The target is bacterial DNA N-6-adenine-methyltransferase (Dam).

Target sequence: MASIAPPAHTRNAETTDSWITPPGIINDLGPFDLDPCACEPQPWACAKRQYTESDNGLLLPWDGFVWCNPPYGKLMTHWLNRMALHSNGIALVFARTETRSFFADVWPFASSLLFIKGRLTFYRPDGSKPKEGHNSGGPSVLIGYGDEAERRLANSSIAGQLIKTIRKTN

Starting minibinder sequence: DAESEFRELLELLKALIKVVPVKDSKNFLKNFVRLLKSHGASESQIKEAMKELEEAKKEAEKKK

Backbone model:
Amino acid sequence: MASIAPPAHTRNAETTDSWITPPGIINDLGPFDLDPCACEPQPWACAKRQYTESDNGLLLPWDGFVWCNPPYGKLMTHWLNRMALHSNGIALVFARTETRSFFADVWPFASSLLFIKGRLTFYRPDGSKPKEGHNSGGPSVLIGYGDEAERRLANSSIAGQLIKTIRKTN
Amino acid sequence: DAESEFRELLELLKALIKVVPVKDSKNFLKNFVRLLKSHGASESQIKEAMKELEEAKKEAEKKK
Repeated sequence: MASIAPPAHTRNAETTDSWITPPGIINDLGPFDLDPCACEPQPWACAKRQYTESDNGLLLPWDGFVWCNPPYGKLMTHWLNRMALHSNGIALVFARTETRSFFADVWPFASSLLFIKGRLTFYRPDGSKPKEGHNSGGPSVLIGYGDEAERRLANSSIAGQLIKTIRKTN
Repeated sequence: DAESEFRELLELLKALIKVVPVKDSKNFLKNFVRLLKSHGASESQIKEAMKELEEAKKEAEKKK
């Protein structure tokens, strides 16, 4: 029987939910007003204001243009629900486009999606970059919620394919 | 399963209405129905959810 390494997109639940957004993405799409699920620690601010994981930012007031790199796993659907309800921000997730969550939380609400070319290499909480050849466990997509997000994704220099959505109504 | 998912989502939405600014409540309610539908809620579940959300909204507004 052949031995295979675990798939790269499989992460340890407790440690992998804290991976840091590459600063180039924030610099390209910013400025953001709120990052409601910032890691503890986080080596650079992704927005003007932050709620950390210990703050439980999911249930705190949101105002302004939001950046959200939600924790991977079961809780991600709740964060995407909040992003859709807020309708003014950008989320970064893996491009699991066929999943129930994508059909419930993303496709019906996104104004546009930017599918990133290649695989992102997320930074560690101390700001260090993983060893070359290690990348995210899967392809990444930027989900735009609302008109401003659509504009920012359309004007982005991030290499990828932009897709606009046609929303179903009632 | 589907019933527990609906209840979990509804409890989240009831908590969120309490922190959404009054000026944004109308838009929240519009997106709230769309979100329940996208998660497979029936029309009767949506009616139930609207009642519970209105009660939660009233409770959040009761300050004097």

All structures and effects on binding here are computed rather than measured.

Problem: Do the binder swaps Asn31Arg and Ser38Thr improve predicted recognition of the target?

Solution: Yes, predicted recognition improves, and this design becomes the incumbent, the best so far and the base for the next step. On the binder's second helix, Arg31 keeps asparagine's contact with target Leu85, adds a hydrogen bond to its backbone and reaches target Ser87. Thr38 retains serine's bond to the backbone of target Ala104 and, with an extra methyl group, also meets target Pro108 and Phe109. Either swap could be responsible.

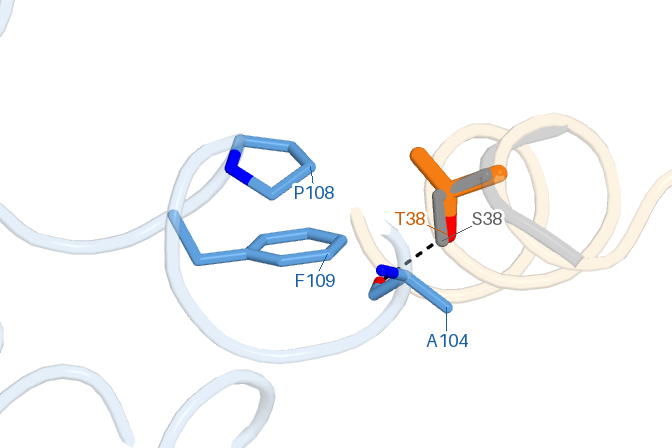
Ser38Thr, with the old side chain gray, the new one orange, and target Ala104, Pro108 and Phe109 blue. Dashes in these pictures mark polar contacts in a single prediction; only those that persist from model to model count as bonds in the text.

Problem: How does the Arg34Tyr variant stack up against the incumbent on modelled binding?

Solution: Behind it. Arg34, on the second helix, hydrogen-bonds to the backbone of target Pro108 and rests against target Phe109 and Arg167. Tyrosine lies against target Pro108 and Phe109 without that bond. The loss seems to outweigh any relief from separating two positive charges.

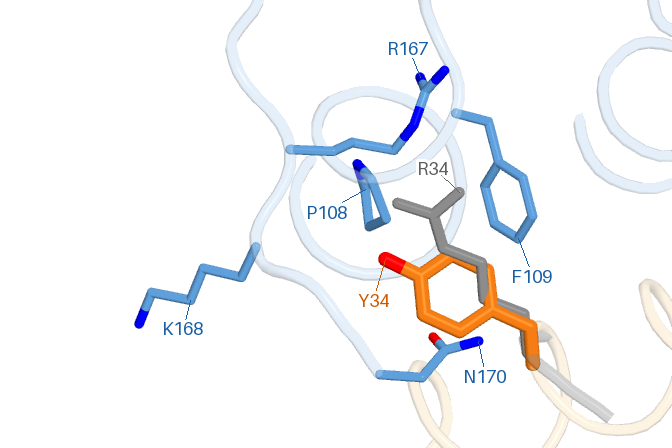
Arg34Tyr beside target Pro108, Phe109 and Arg167.

Problem: Does Arg34Pro weaken or strengthen predicted binding?

Solution: It weakens it. Of arginine's contacts, proline keeps only target Phe109, although binder Arg31 gains a hydrogen bond to the backbone of target His86. Proline cannot donate the bond to target Pro108, and may also strain the helix.

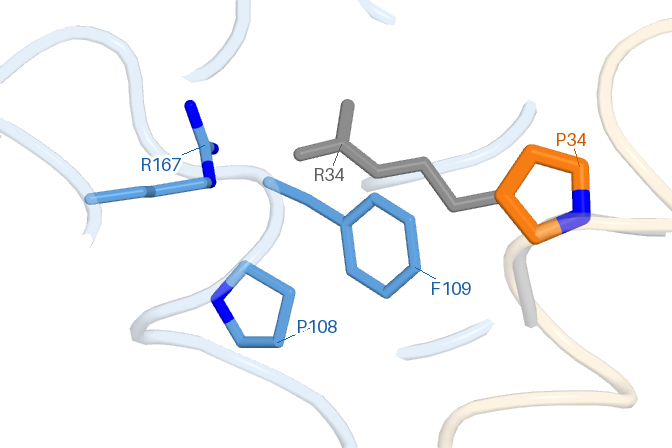
Arg34Pro with target Pro108, Phe109 and Arg167.

Problem: Do Leu12Phe, Arg34Lys and Leu53Ile confer better predicted recognition?

Solution: Yes, and all three are carried forward. On the first helix, Phe12 keeps leucine's contacts with target Leu58, His78 and Asn81 and extends to Leu59 and Arg82, suggesting room for a broad ring. Lys34 preserves the bond to target Pro108, while third-helix position 53 makes no lasting contact before or after. Binder Glu8 also gains a hydrogen bond to target His78, and binder Ala15 meets target Leu59. The step isolates no single swap.

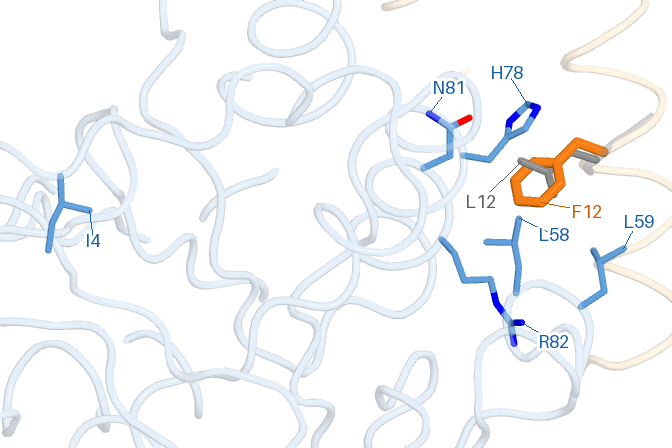
Leu12Phe among target Leu58, Leu59, His78, Asn81 and Arg82.

Problem: Where does a variant with Ala15Gly, Leu16Met and Phe28Leu stand on computed binding?

Solution: Behind the incumbent. Gly15 loses alanine's contact with target Leu59. Met16 stays against target Arg82 and adds target Leu85, which second-helix position 28 touches with either side chain. Glycine may loosen the first helix, or the ring at 28 may be missed.

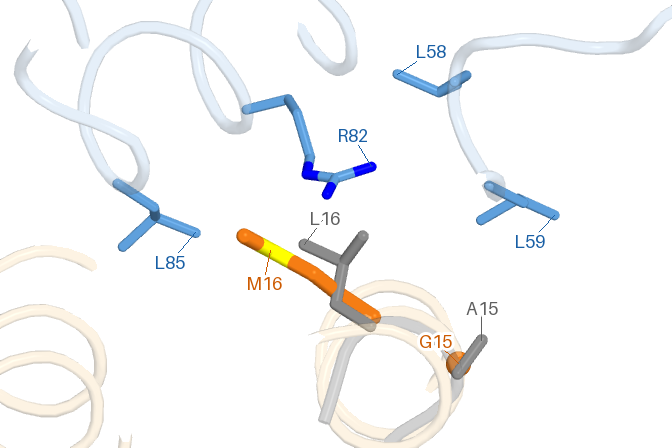
Leu16Met and Ala15Gly near target Leu59, Arg82 and Leu85.

Problem: Is Leu16Val expected to weaken or strengthen binding?

Solution: To strengthen it, so Val16 joins the incumbent. Both side chains rest on target Arg82. Elsewhere, binder Val19 gains contact with target Pro61, and binder Glu8 loses its bond to target His78. A smaller residue may let the first helix settle better, but the contacts offer no clear explanation.

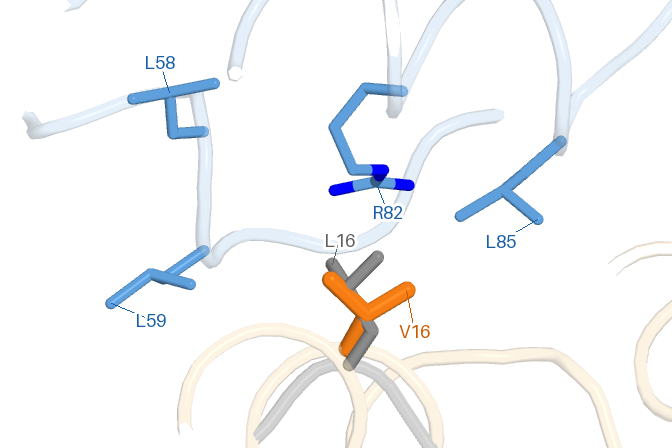
Leu16Val facing target Leu58, Leu59, Arg82 and Leu85.

Problem: Do Glu11Ser, Ala15Glu and Ser25Val improve modelled recognition?

Solution: Yes, and the trio is kept. Positions 11 and 25 make no persistent target contact in either form, and Glu15 only grazes target Leu59, where alanine sat closely. Binder Phe12 and Phe32 also draw away from target Asn81 and Leu85, respectively. These contacts do not explain the gain.

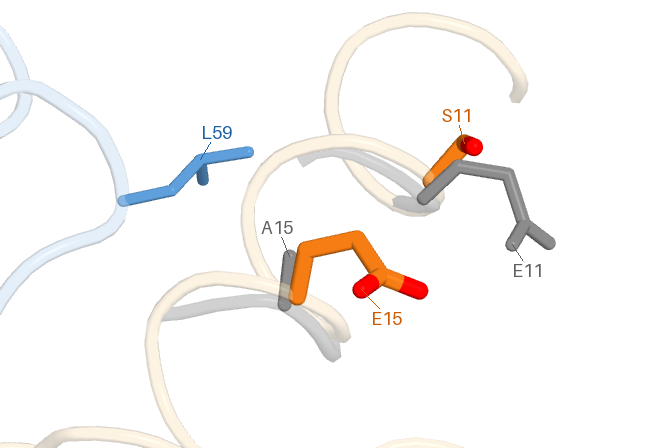
Ala15Glu and Glu11Ser shown with target Leu59.

Problem: How does Leu35Glu compare with the incumbent on predicted binding?

Solution: It falls behind. Leu35, on the second helix, nestles against target Asn81, Leu85 and Phe109. Glutamate hydrogen-bonds to target Asn81 but gives up Leu85 and brings a negative charge near target Asp105. Repulsion and lost hydrophobic contact probably cost more than the bond returns.

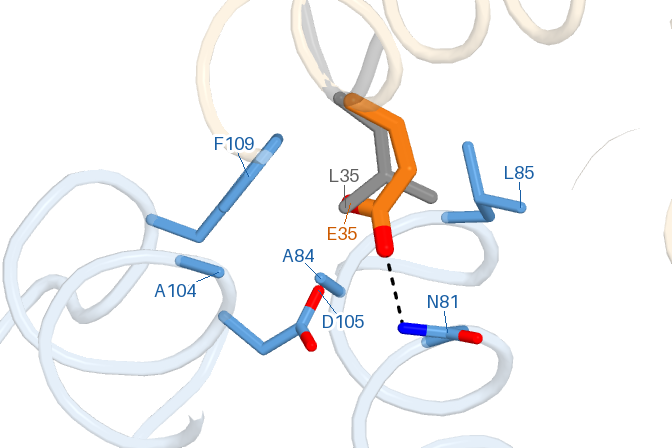
Leu35Glu among target Asn81, Leu85, Asp105 and Phe109.

Problem: Do Val16Ile, Val19Leu and Thr38Val weaken or strengthen computed binding?

Solution: They weaken it. The larger first-helix residues find no new partners: Ile16 still meets target Arg82, and Leu19 still covers target Leu59, Leu60 and Pro61. Val38 resembles threonine in shape but lacks the hydroxyl that bonds to target Ala104. That loss is a plausible cause, though added bulk could contribute.

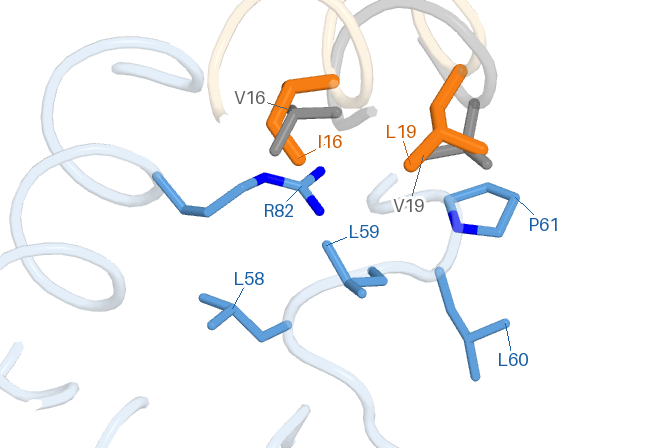
Val19Leu and Val16Ile beside target Leu59, Leu60, Pro61 and Arg82.

Problem: Do Phe28Ala, Lys34Arg and Leu35Gln confer improved recognition in the prediction?

Solution: No, predicted recognition worsens sharply. Ala28 scarcely reaches target Leu85, and Gln35 leaves that residue while bonding to the backbone of target Asn81. Arg34 keeps the bond to target Pro108. Removing two hydrophobic partners from target Leu85 is the likely problem, even though binder Phe32 moves against it.

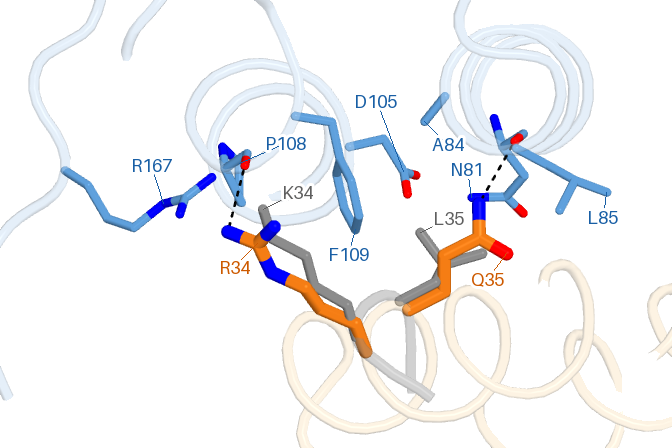
Leu35Gln and Lys34Arg with target Asn81, Leu85, Pro108 and Phe109.

Problem: How does a variant with Val19Ser, Phe28Arg and Phe32Leu fare on modelled binding?

Solution: It trails the incumbent. Ser19 keeps target Pro61 but loses Leu59 and Leu60. Arg28 trades the ring's contact with target Leu85 for a hydrogen bond to its backbone, while second-helix Leu32 sits closer to that residue than phenylalanine does. Polar side chains at 19 and 28 appear poorly matched to these greasy surfaces.

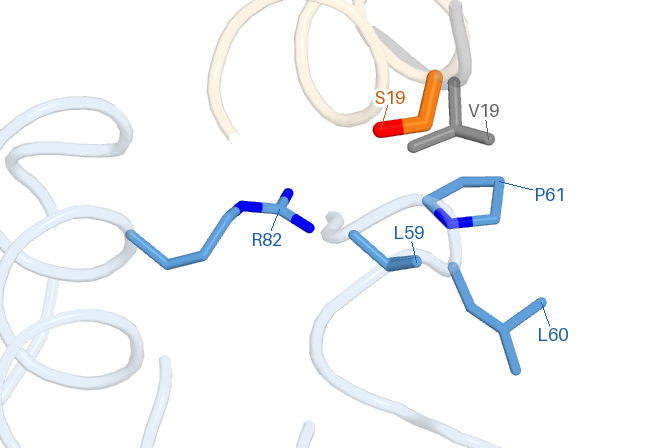
Val19Ser next to target Leu59, Leu60 and Pro61.

Problem: Are Glu5Leu, Phe28Met and Phe32Arg predicted to weaken or strengthen binding?

Solution: To weaken it greatly. On the first helix, Leu5 still touches target Arg100 but forfeits glutamate's salt bridge. The binder shifts position, with Met28 spreading over target Asn81, Ala84, Leu85 and Phe109, and Arg32 forming a salt bridge with target Asp105. Binder Arg31 loses its hold on target Leu85, so the new contacts may come at the expense of a better arrangement.

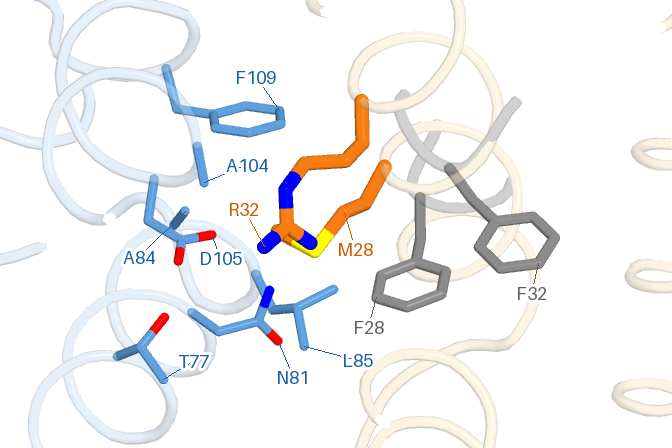
Phe28Met and Phe32Arg, with the old binder overlaid on the new pose, near target Asn81, Leu85, Asp105 and Phe109.

Problem: Do Phe28Val, Arg31Tyr and Lys34Arg improve computed recognition?

Solution: No, it becomes far worse. Val28 only brushes target Leu85, and binder Leu35 loses contact with it. Tyr31 leans on target Ala84 and Leu85 but lacks arginine's backbone bond and its reach to target Ser87. Since Arg34 still bonds to target Pro108, suspicion falls on the losses around target Leu85.

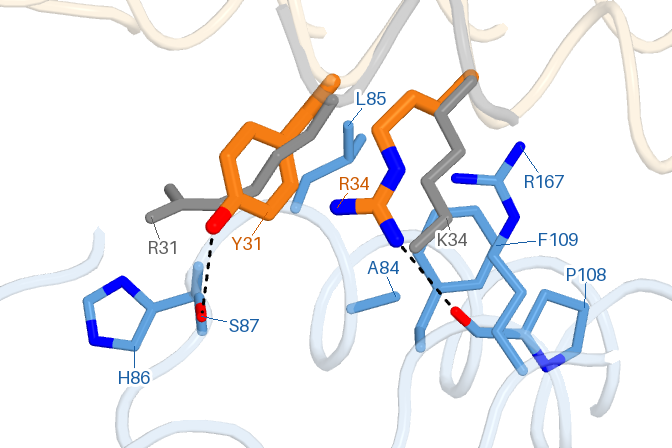
Arg31Tyr and Lys34Arg beside target Leu85, Ser87, Pro108 and Phe109.

Problem: How does the pair Val19Glu and Arg31Gly stack up on predicted binding?

Solution: Far behind the incumbent. Glu19 retains target Pro61 but abandons Leu59 and Leu60. Gly31, having no side chain, loses the bond to target Leu85 and hardly contacts the surface. Both helices give up contacts, and their shares of the decline cannot be separated.

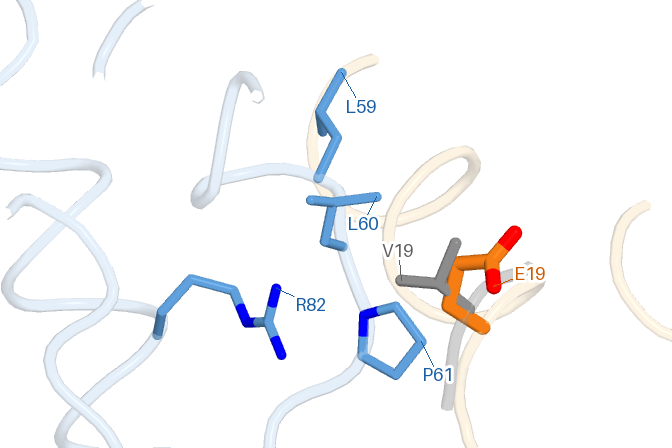
Val19Glu facing target Leu59, Leu60 and Pro61.

Problem: Does Glu15Phe weaken or strengthen modelled binding?

Solution: Neither; it stays about level, and the incumbent keeps Glu15. Both side chains merely skim target Leu59, while binder Val19 loses contact with that residue. Position 15 probably lies too near the rim for a ring to help.

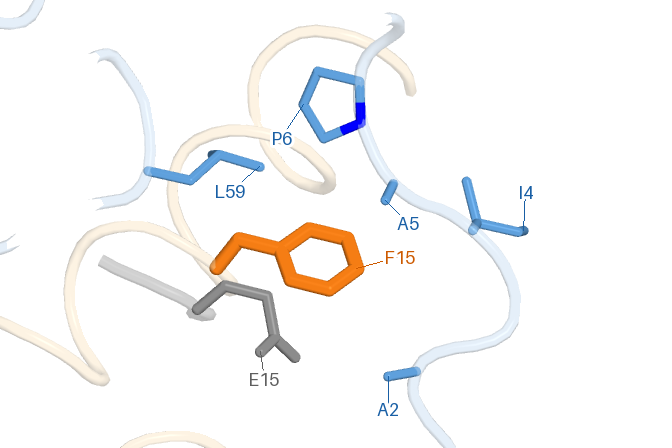
Glu15Phe with target Ile4, Pro6 and Leu59.

Problem: Do Phe12Tyr, Phe28Met and Arg31Tyr yield better predicted recognition?

Solution: No, it drops steeply. Tyr12 adds a hydrogen bond to the backbone of target His78 and meets target Ile4 and Asn81, but loses Arg82. Met28 and Tyr31 both touch target Leu85, yet arginine's bond to its backbone is gone. That loss recurs in other large declines, which makes it a suspect, though it is never tested alone.

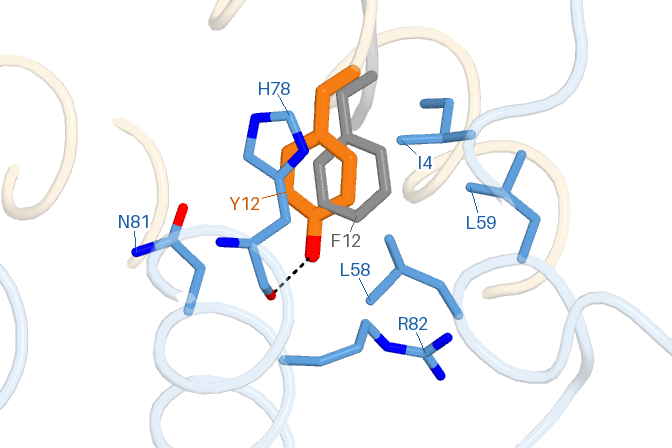
Phe12Tyr among target Ile4, Leu58, Leu59, His78, Asn81 and Arg82.

The best design overall emerges from the seventh step and is predicted to bind far better than the start, with a confidently modelled interface. It carries Glu11Ser, Leu12Phe, Ala15Glu, Leu16Val, Ser25Val, Asn31Arg, Arg34Lys, Ser38Thr and Leu53Ile.

Final sequence: DAESEFRELLSFLKEVIKVVPVKDVKNFLKRFVKLLKTHGASESQIKEAMKEIEEAKKEAEKKK

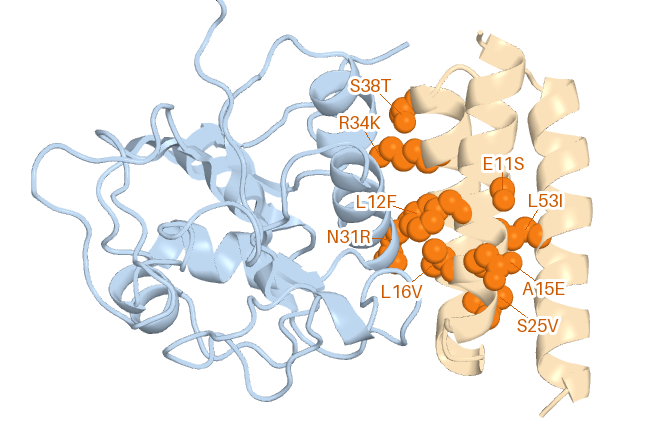
The whole final complex, with the target pale blue, the binder pale orange and side chains that differ from the start as orange spheres.

On the binder's first helix, the predictions favor hydrophobic side chains of the right size: phenylalanine at 12 against target Leu58, Leu59, His78 and Arg82, compact valine at 16 beside target Arg82, and valine at 19 over target Leu59, Leu60 and Pro61. Binder Glu5 adds a salt bridge to target Arg100.

On the second helix, they favor Phe28 and Leu35 against target Leu85, together with hydrogen-bond donors that reach the target's backbone: Arg31 to target Leu85, lysine or arginine at 34 to target Pro108, and Thr38 to target Ala104. Binder Lys23 and His39 pair with target Asp63 and Asp105, respectively, though no swap tests them.

The predictions disfavor tyrosine or proline at 34 and a negative charge at 35. Combined swaps also argue, less directly, against polar residues at 19, small or polar ones at 28, and anything that sacrifices the backbone bonds from 31 or 38.